ZapA is a Staphylococcus cell division protein, and the sequence used here may cover just one domain.

Target sequence: MKNVRPEVVTKGKVLVEMAHYGGRLSAYRNIVDLICEKKDEVENNSEVYVVLNSLLNQVSENYNEACELEVRANHDLNEIFEQEKNALSQADQSEDNA

The site is mostly helical, a hydrophobic strip edged with polar and charged side chains. A 69-residue minibinder lays two helices along it.

Starting binder: MESSYEKIFKQMKKLLENNKPSKKAKKILKEILLALVELLKAFGKSYPDEEGIEAEKLADEIEKFVKKI

Here is the predicted structure of the unmutated complex.
Amino acid sequence: MKNVRPEVVTKGKVLVEMAHYGGRLSAYRNIVDLICEKKDEVENNSEVYVVLNSLLNQVSENYNEACELEVRANHDLNEIFEQEKNALSQADQSEDNA
Amino acid sequence: MESSYEKIFKQMKKLLENNKPSKKAKKILKEILLALVELLKAFGKSYPDEEGIEAEKLADEIEKFVKKI
Repeated sequence: MKNVRPEVVTKGKVLVEMAHYGGRLSAYRNIVDLICEKKDEVENNSEVYVVLNSLLNQVSENYNEACELEVRANHDLNEIFEQEKNALSQADQSEDNA
Repeated sequence: MESSYEKIFKQMKKLLENNKPSKKAKKILKEILLALVELLKAFGKSYPDEEGIEAEKLADEIEKFVKKI
């Protein structure tokens, strides 16, 4: 009972985090595509070009960070599933021997 | 998300207010600012903590500015 409740909350938290990362990743991708398109429409080395590059660099850095966080969240979720799978296998093995 | 995006917004705001950019440049900056608003809203929606609250405040500020120009 207690283990199910804390583990369900932990899994729910990880799943909510994964959904949030997915939503942000779409937003990052959309703005990156727009910046790249608009950079081609302005003069190179103009003040507008420079500020678009600054934004692109910042968004790209944050995008890479978000991808790394998503990978970590997936890893944590898989570890929880493996621990549950292990516990179930041990219980089955004990029942067969008893 | 606070200082880097706010700094970039202030740079774009200066360009729009002080330099009187061409119609083309103004349109481009407005489109980019609106996309940034959507990014910041997505961030604040994900995390209602201090960082998310700051992102939503910045998104609101940018959105209000874009409506004036």

All structures here are computed, and every verdict on binding comes from a prediction of the interface, with nothing measured. Swapped residues always belong to the binder, and the partners they touch belong to the target.

## Mutant 1: positions 5, 11 and 29

Q: Binder Tyr5 rests on target Leu55, Gln58 and Val59 and hydrogen-bonds to Asn62, while binder Gln11 touches Val51 and Leu29 touches Val48. What follows from Tyr5→Phe, Gln11→Leu and Leu29→Met?

A: The mutant comes out far behind the start in the prediction. It cannot be placed reliably, so its contacts are unknown. Losing the tyrosine hydroxyl may matter, but that swap is not isolated.

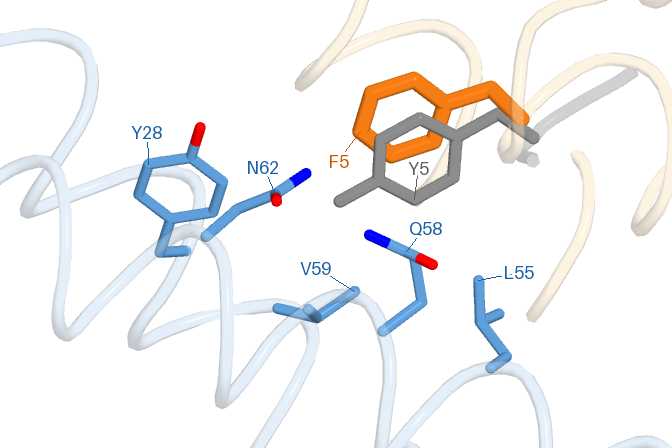
Tyr5→Phe overlaid on the earlier pose, with the old side chain gray, the new orange, and target residues including Leu55, Gln58 and Asn62 blue. Dashes in these pictures mark polar contacts in a single prediction; the text goes by what most predictions agree on, which may be fewer bonds.

## Mutant 2: positions 24 and 31

Q: Binder Lys24 hydrogen-bonds to the backbone of target Glu41, and binder Glu31 forms a salt bridge with Lys38. How do Lys24→Tyr and Glu31→Trp fare?

A: Together they are predicted to be very damaging. The tyrosine hydrogen-bonds to Glu41, but the tryptophan merely leans on Lys38. Removing complementary charges is a plausible cost.

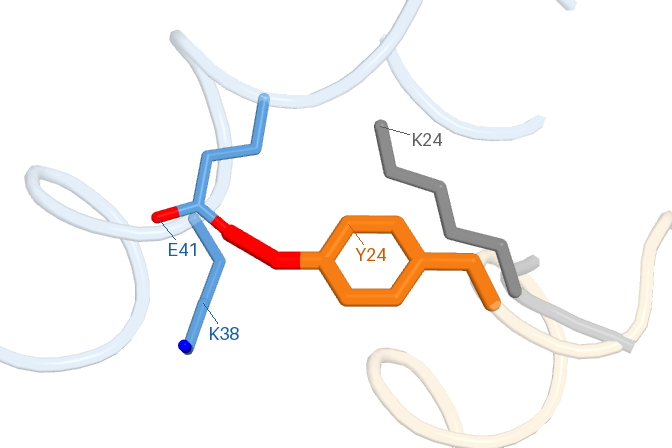
Lys24→Tyr beside target Lys38 and Glu41.

## Mutant 3: positions 28 and 31

Q: Binder Ile28 lies against target Lys38, the charge partner of binder Glu31. What about Ile28→Glu with Glu31→Tyr?

A: The prediction puts this pair far behind. No dependable pose emerges, so we can only suspect that the relocated acid fails to replace the original packing and salt bridge.

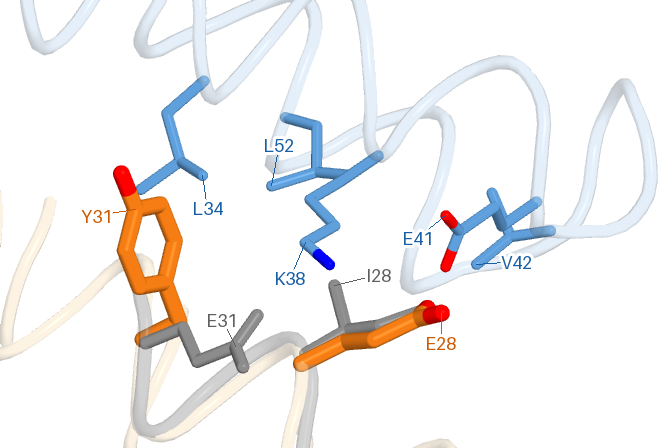
Ile28→Glu and Glu31→Tyr overlaid on the earlier pose, near target Leu34, Lys38 and Glu41.

## Mutant 4: position 15

Q: Binder Leu15 nestles among target Glu47, Val48 and Val51. What does Leu15→Ala do?

A: This swap alone is predicted to be very harmful. Alanine only grazes Val51, and binder Ser4 loses its hydrogen bond to Gln58. Despite new contacts elsewhere, the valine patch seems to need leucine's reach.

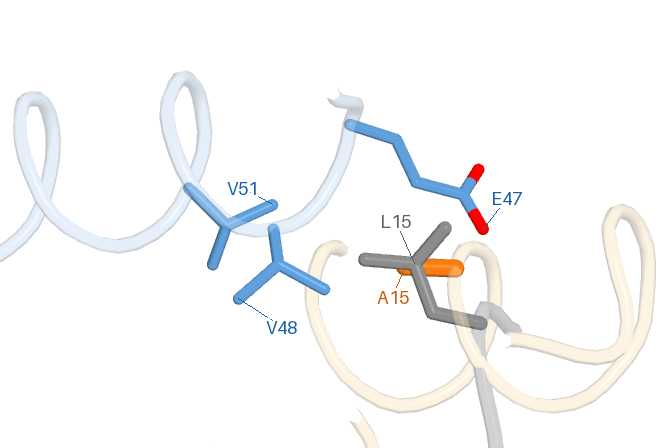
Leu15→Ala with target Glu47, Val48 and Val51.

## Mutant 5: position 47

Q: Binder Tyr47, in a loop, only brushes target Tyr21 and Arg24. What does Tyr47→Glu do?

A: It comes out ahead in the prediction, giving a new best design so far. The glutamate forms a salt bridge with Arg24, and binder Ser46 gains hydrogen bonds to that arginine. An acid probably suits this positive neighbor better than a loosely engaged ring.

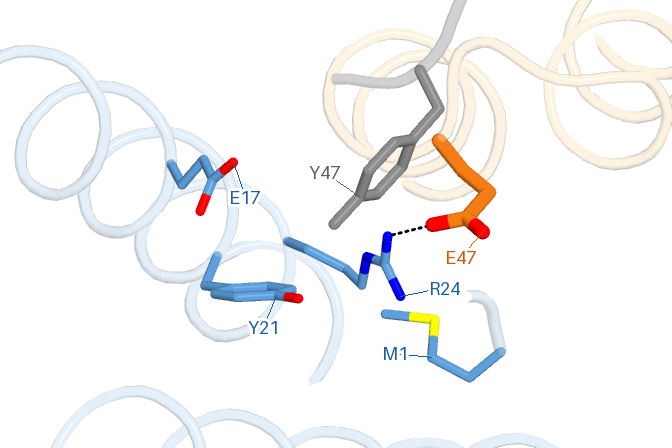
Tyr47→Glu near target Glu17, Tyr21 and Arg24.

## Mutant 6: positions 12, 43 and 47

Q: Binder Met12 covers target Val51 and Leu55, while binder Phe43 and Glu47 engage Arg24. Where do Met12→Val, Phe43→Lys and Glu47→Tyr lead?

A: They land far behind the best design so far in the prediction. All three new side chains make only glancing contact, and the salt bridge disappears. Lost packing and lost charge pairing may both contribute.

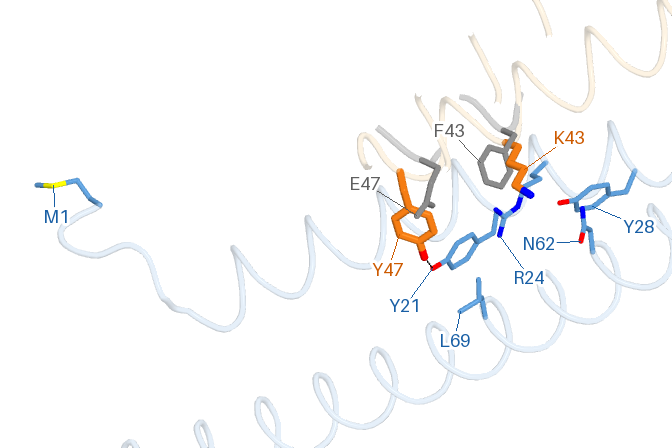
Glu47→Tyr and Phe43→Lys near target Arg24, Asn62 and Leu69.

## Mutant 7: positions 28, 45 and 49

Q: In the binder, Ile28 meets target Lys38, Lys45 skims His20, and Asp49 has no lasting partner. What happens with Ile28→Asp, Lys45→Thr and Asp49→Glu?

A: The set is predicted to be damaging. Asp28 gains a salt bridge to Lys38, the Thr45 backbone bonds to His20, and Glu49 stays free. However, Asp28 also sits near target Glu41, where repulsion may outweigh the gains.

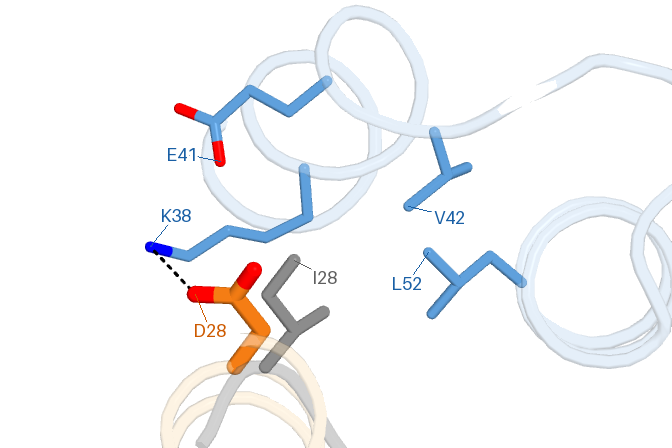
Ile28→Asp near target Lys38, Glu41 and Val42.

## Mutant 8: position 24

Q: Binder Lys24 lies against target Glu41 and bonds to its backbone. Does Lys24→His matter?

A: It is predicted to be tolerated, with about the same result, and is not kept. Histidine also touches and hydrogen-bonds to Glu41, which may be enough while binder Glu31 stays in place.

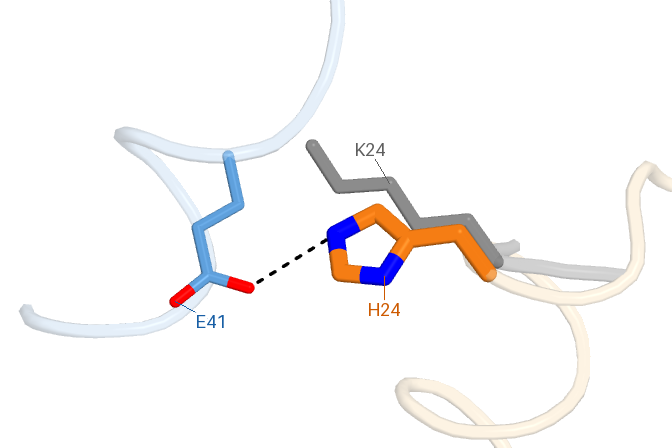
Lys24→His beside target Glu41.

## Mutant 9: positions 4, 5 and 47

Q: Binder Ser4, Tyr5 and Glu47 make polar links to target Gln58, Asn62 and Arg24, respectively. How do Ser4→Glu, Tyr5→Leu and Glu47→Met compare?

A: They come out behind in the prediction. Glu4 still touches Gln58, but Leu5 and Met47 hardly reach the target. All three polar links vanish, and any of them could account for the decline.

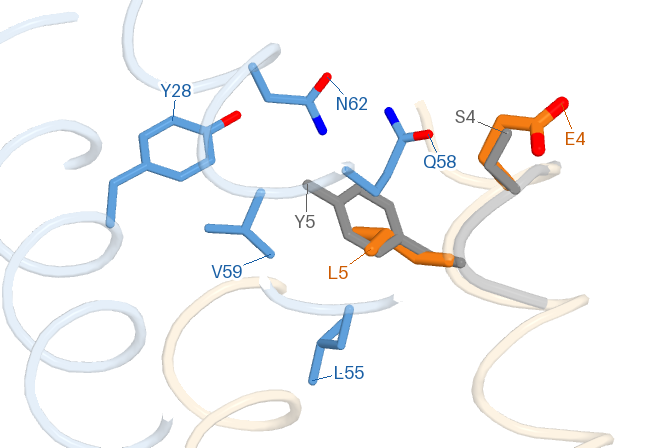
Tyr5→Leu and Ser4→Glu near target Leu55, Gln58, Val59 and Asn62.

## Mutant 10: position 15

Q: Return to binder Leu15, against target Glu47, Val48 and Val51. What would Leu15→Tyr bring?

A: The swap is predicted to be harmful. Tyrosine keeps the first two partners but misses Val51, and binder Asn19 loses its hydrogen bond to target Glu47. Taken with alanine, this suggests that shape matters as well as size.

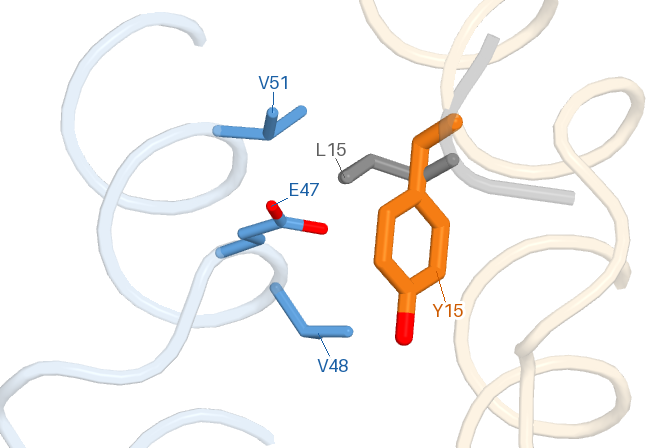
Leu15→Tyr with target Glu47, Val48 and Val51.

## Mutant 11: positions 28, 46 and 49

Q: Binder Ile28 contacts target Lys38, binder Ser46 touches His20 and bonds to Arg24, and binder Asp49 is unengaged. What of Ile28→Asn, Ser46→Tyr and Asp49→Ser?

A: This mutant falls far behind in the prediction. Asn28 hydrogen-bonds to Lys38 and Glu41, the Tyr46 backbone bonds to His20, and Ser49 remains free. Target Arg24 loses its bonds to binder positions 46 and 47, a likely part of the cost.

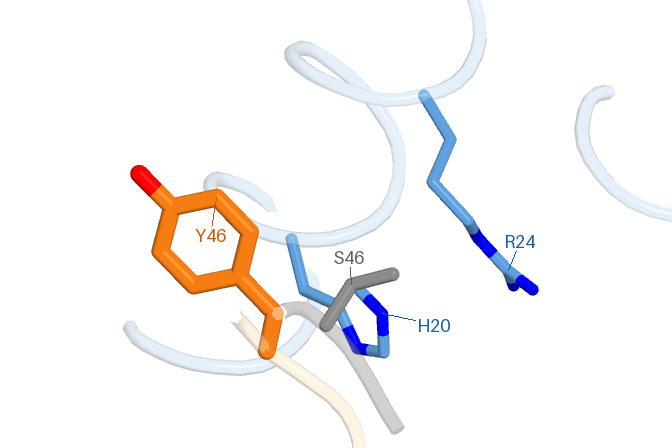
Ser46→Tyr beside target His20 and Arg24.

## Mutant 12: positions 39 and 40

Q: Binder Leu39 sits on target Ala27 and Tyr28, while binder Leu40 makes no consistent contact. How do Leu39→Val and Leu40→Glu fare?

A: The pair is predicted to be advantageous, and both swaps carry forward. Val39 keeps those partners and adds Ile31, binder Ala42 now meets Arg24, and Glu40 stays unengaged. The smaller valine may let the helix settle better, though the glutamate could also contribute.

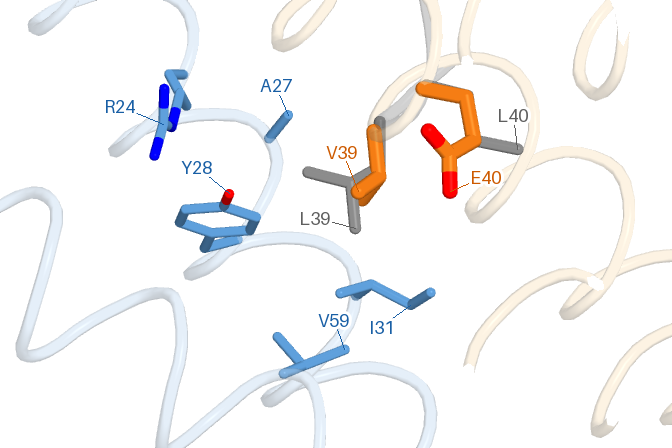
Leu39→Val and Leu40→Glu with target Arg24, Ala27, Tyr28 and Ile31.

## Mutant 13: positions 1, 35 and 46

Q: Binder Met1 has no regular partner, binder Ala35 touches target Ile31, and binder Ser46 meets His20 and Tyr21 while bonding to Arg24. What follows from Met1→Ser, Ala35→Lys and Ser46→Gln?

A: Predicted to be helpful together, all three join the best design so far. Ser1 stays free, Lys35 adds contact with Leu34, and Gln46 keeps serine's partners while also lying against Arg24. The added packing may outweigh two losses: binder Glu47's salt bridge and binder Lys45's backbone bond to His20.

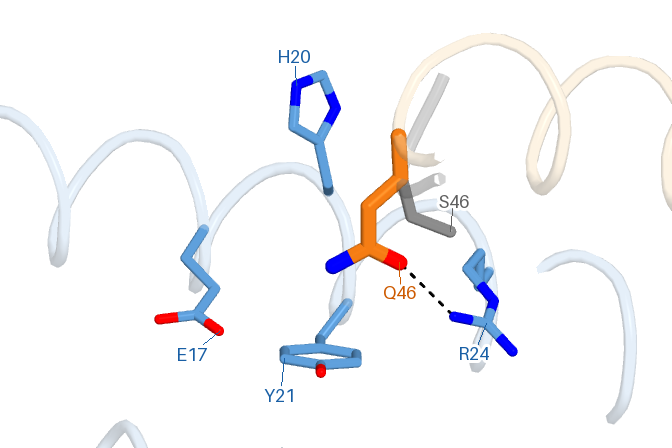
Ser46→Gln among target Glu17, His20, Tyr21 and Arg24.

## Mutant 14: positions 12, 15 and 46

Q: Binder Met12 and Leu15 cover the patch around target Val51, and binder Gln46 spans His20, Tyr21 and Arg24. What about Met12→Asn, Leu15→His and Gln46→Ile?

A: In the prediction, they come out far behind. Asn12 retains only Val51, His15 only target Glu47, and Ile46 only His20. Polar groups probably suit the hydrophobic patch poorly, and isoleucine's side chain cannot hydrogen-bond to the arginine.

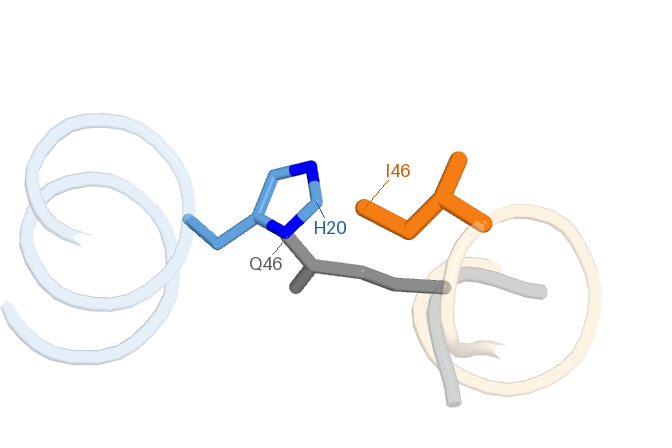
Gln46→Ile beside target His20, with the old binder overlaid on the new pose.

## Mutant 15: position 36

Q: Binder Leu36 leans on target Ile31. What does Leu36→Val change?

A: It is predicted to be harmless but no real gain, so leucine stays. Valine touches Leu55 instead, apparently trading one hydrophobic contact for a comparable one.

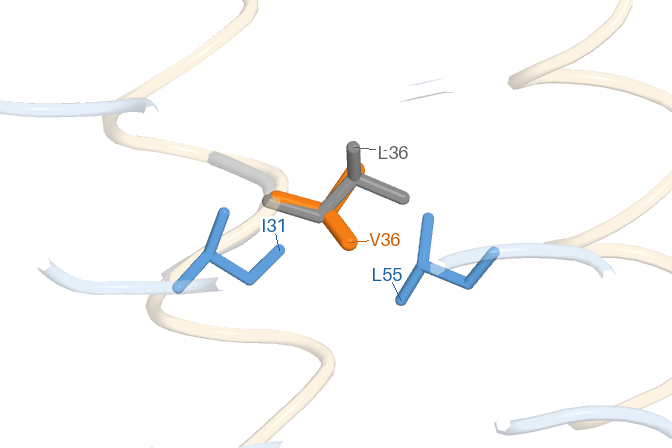
Leu36→Val with target Ile31 and Leu55.

## Mutant 16: positions 5 and 39

Q: Binder Tyr5 contacts target Leu55, Gln58, Val59 and Asn62, and binder Val39 contacts Ala27, Tyr28 and Ile31. Where do Tyr5→Ser and Val39→Tyr lead?

A: They are predicted to be highly damaging. The binder shifts, with the Ser5 backbone bonding to Tyr28, Tyr39 bonding to Asn30, and binder Ser4 leaving Gln58. Removing one ring and adding another elsewhere may together unseat the helices.

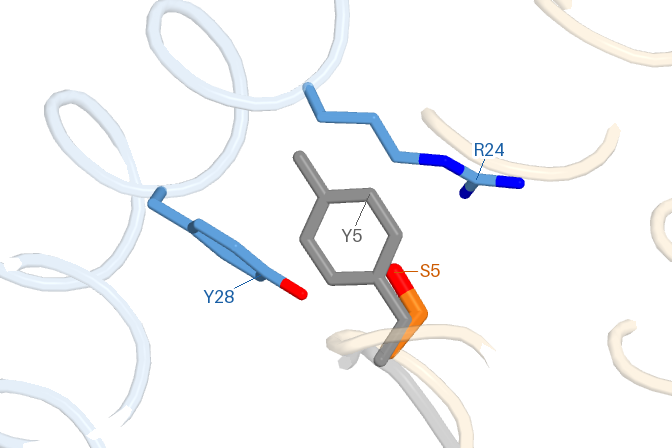
Tyr5→Ser near target Arg24 and Tyr28, with the old binder overlaid on the new pose.

## What the predictions favor

Mutant 13 is the overall best, far ahead of the start and with a confidently predicted interface. It carries Met1→Ser, Ala35→Lys, Leu39→Val, Leu40→Glu, Ser46→Gln and Tyr47→Glu.

Final binder: SESSYEKIFKQMKKLLENNKPSKKAKKILKEILLKLVEVEKAFGKQEPDEEGIEAEKLADEIEKFVKKI

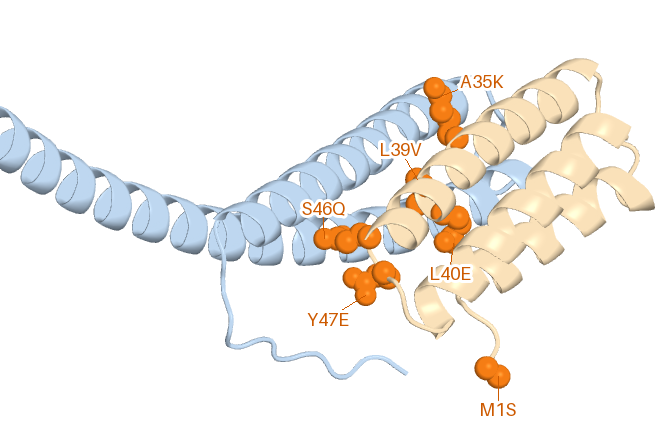
The final complex, with the target pale blue, the binder pale orange, and side chains that differ from the start as orange spheres.

On the binder's first helix, the predictions favor hydrophobic cover for target Val48, Val51 and Leu55. Binder Leu15 has the clearest support, while Met12 and Tyr5, whose hydroxyl can reach target Asn62, are supported only by combined swaps.

On the second helix, they favor binder Ile28 and Glu31 around target Lys38, a hydrogen-bonding lysine or histidine at 24, and aliphatic side chains at 32, 36 and 39, with either leucine or valine at 36. Binder Val39, Lys35 and Gln46 each arrive within a favorable combination. Target Arg24 appears to want a polar partner at 46 or 47: an acid at 47 helps alone, although its salt bridge is absent from the final model.

The predictions discourage alanine or tyrosine at binder position 15, and combinations that remove Tyr5, make 28 polar, put a ring at 31 or strip target Arg24 of its polar partners.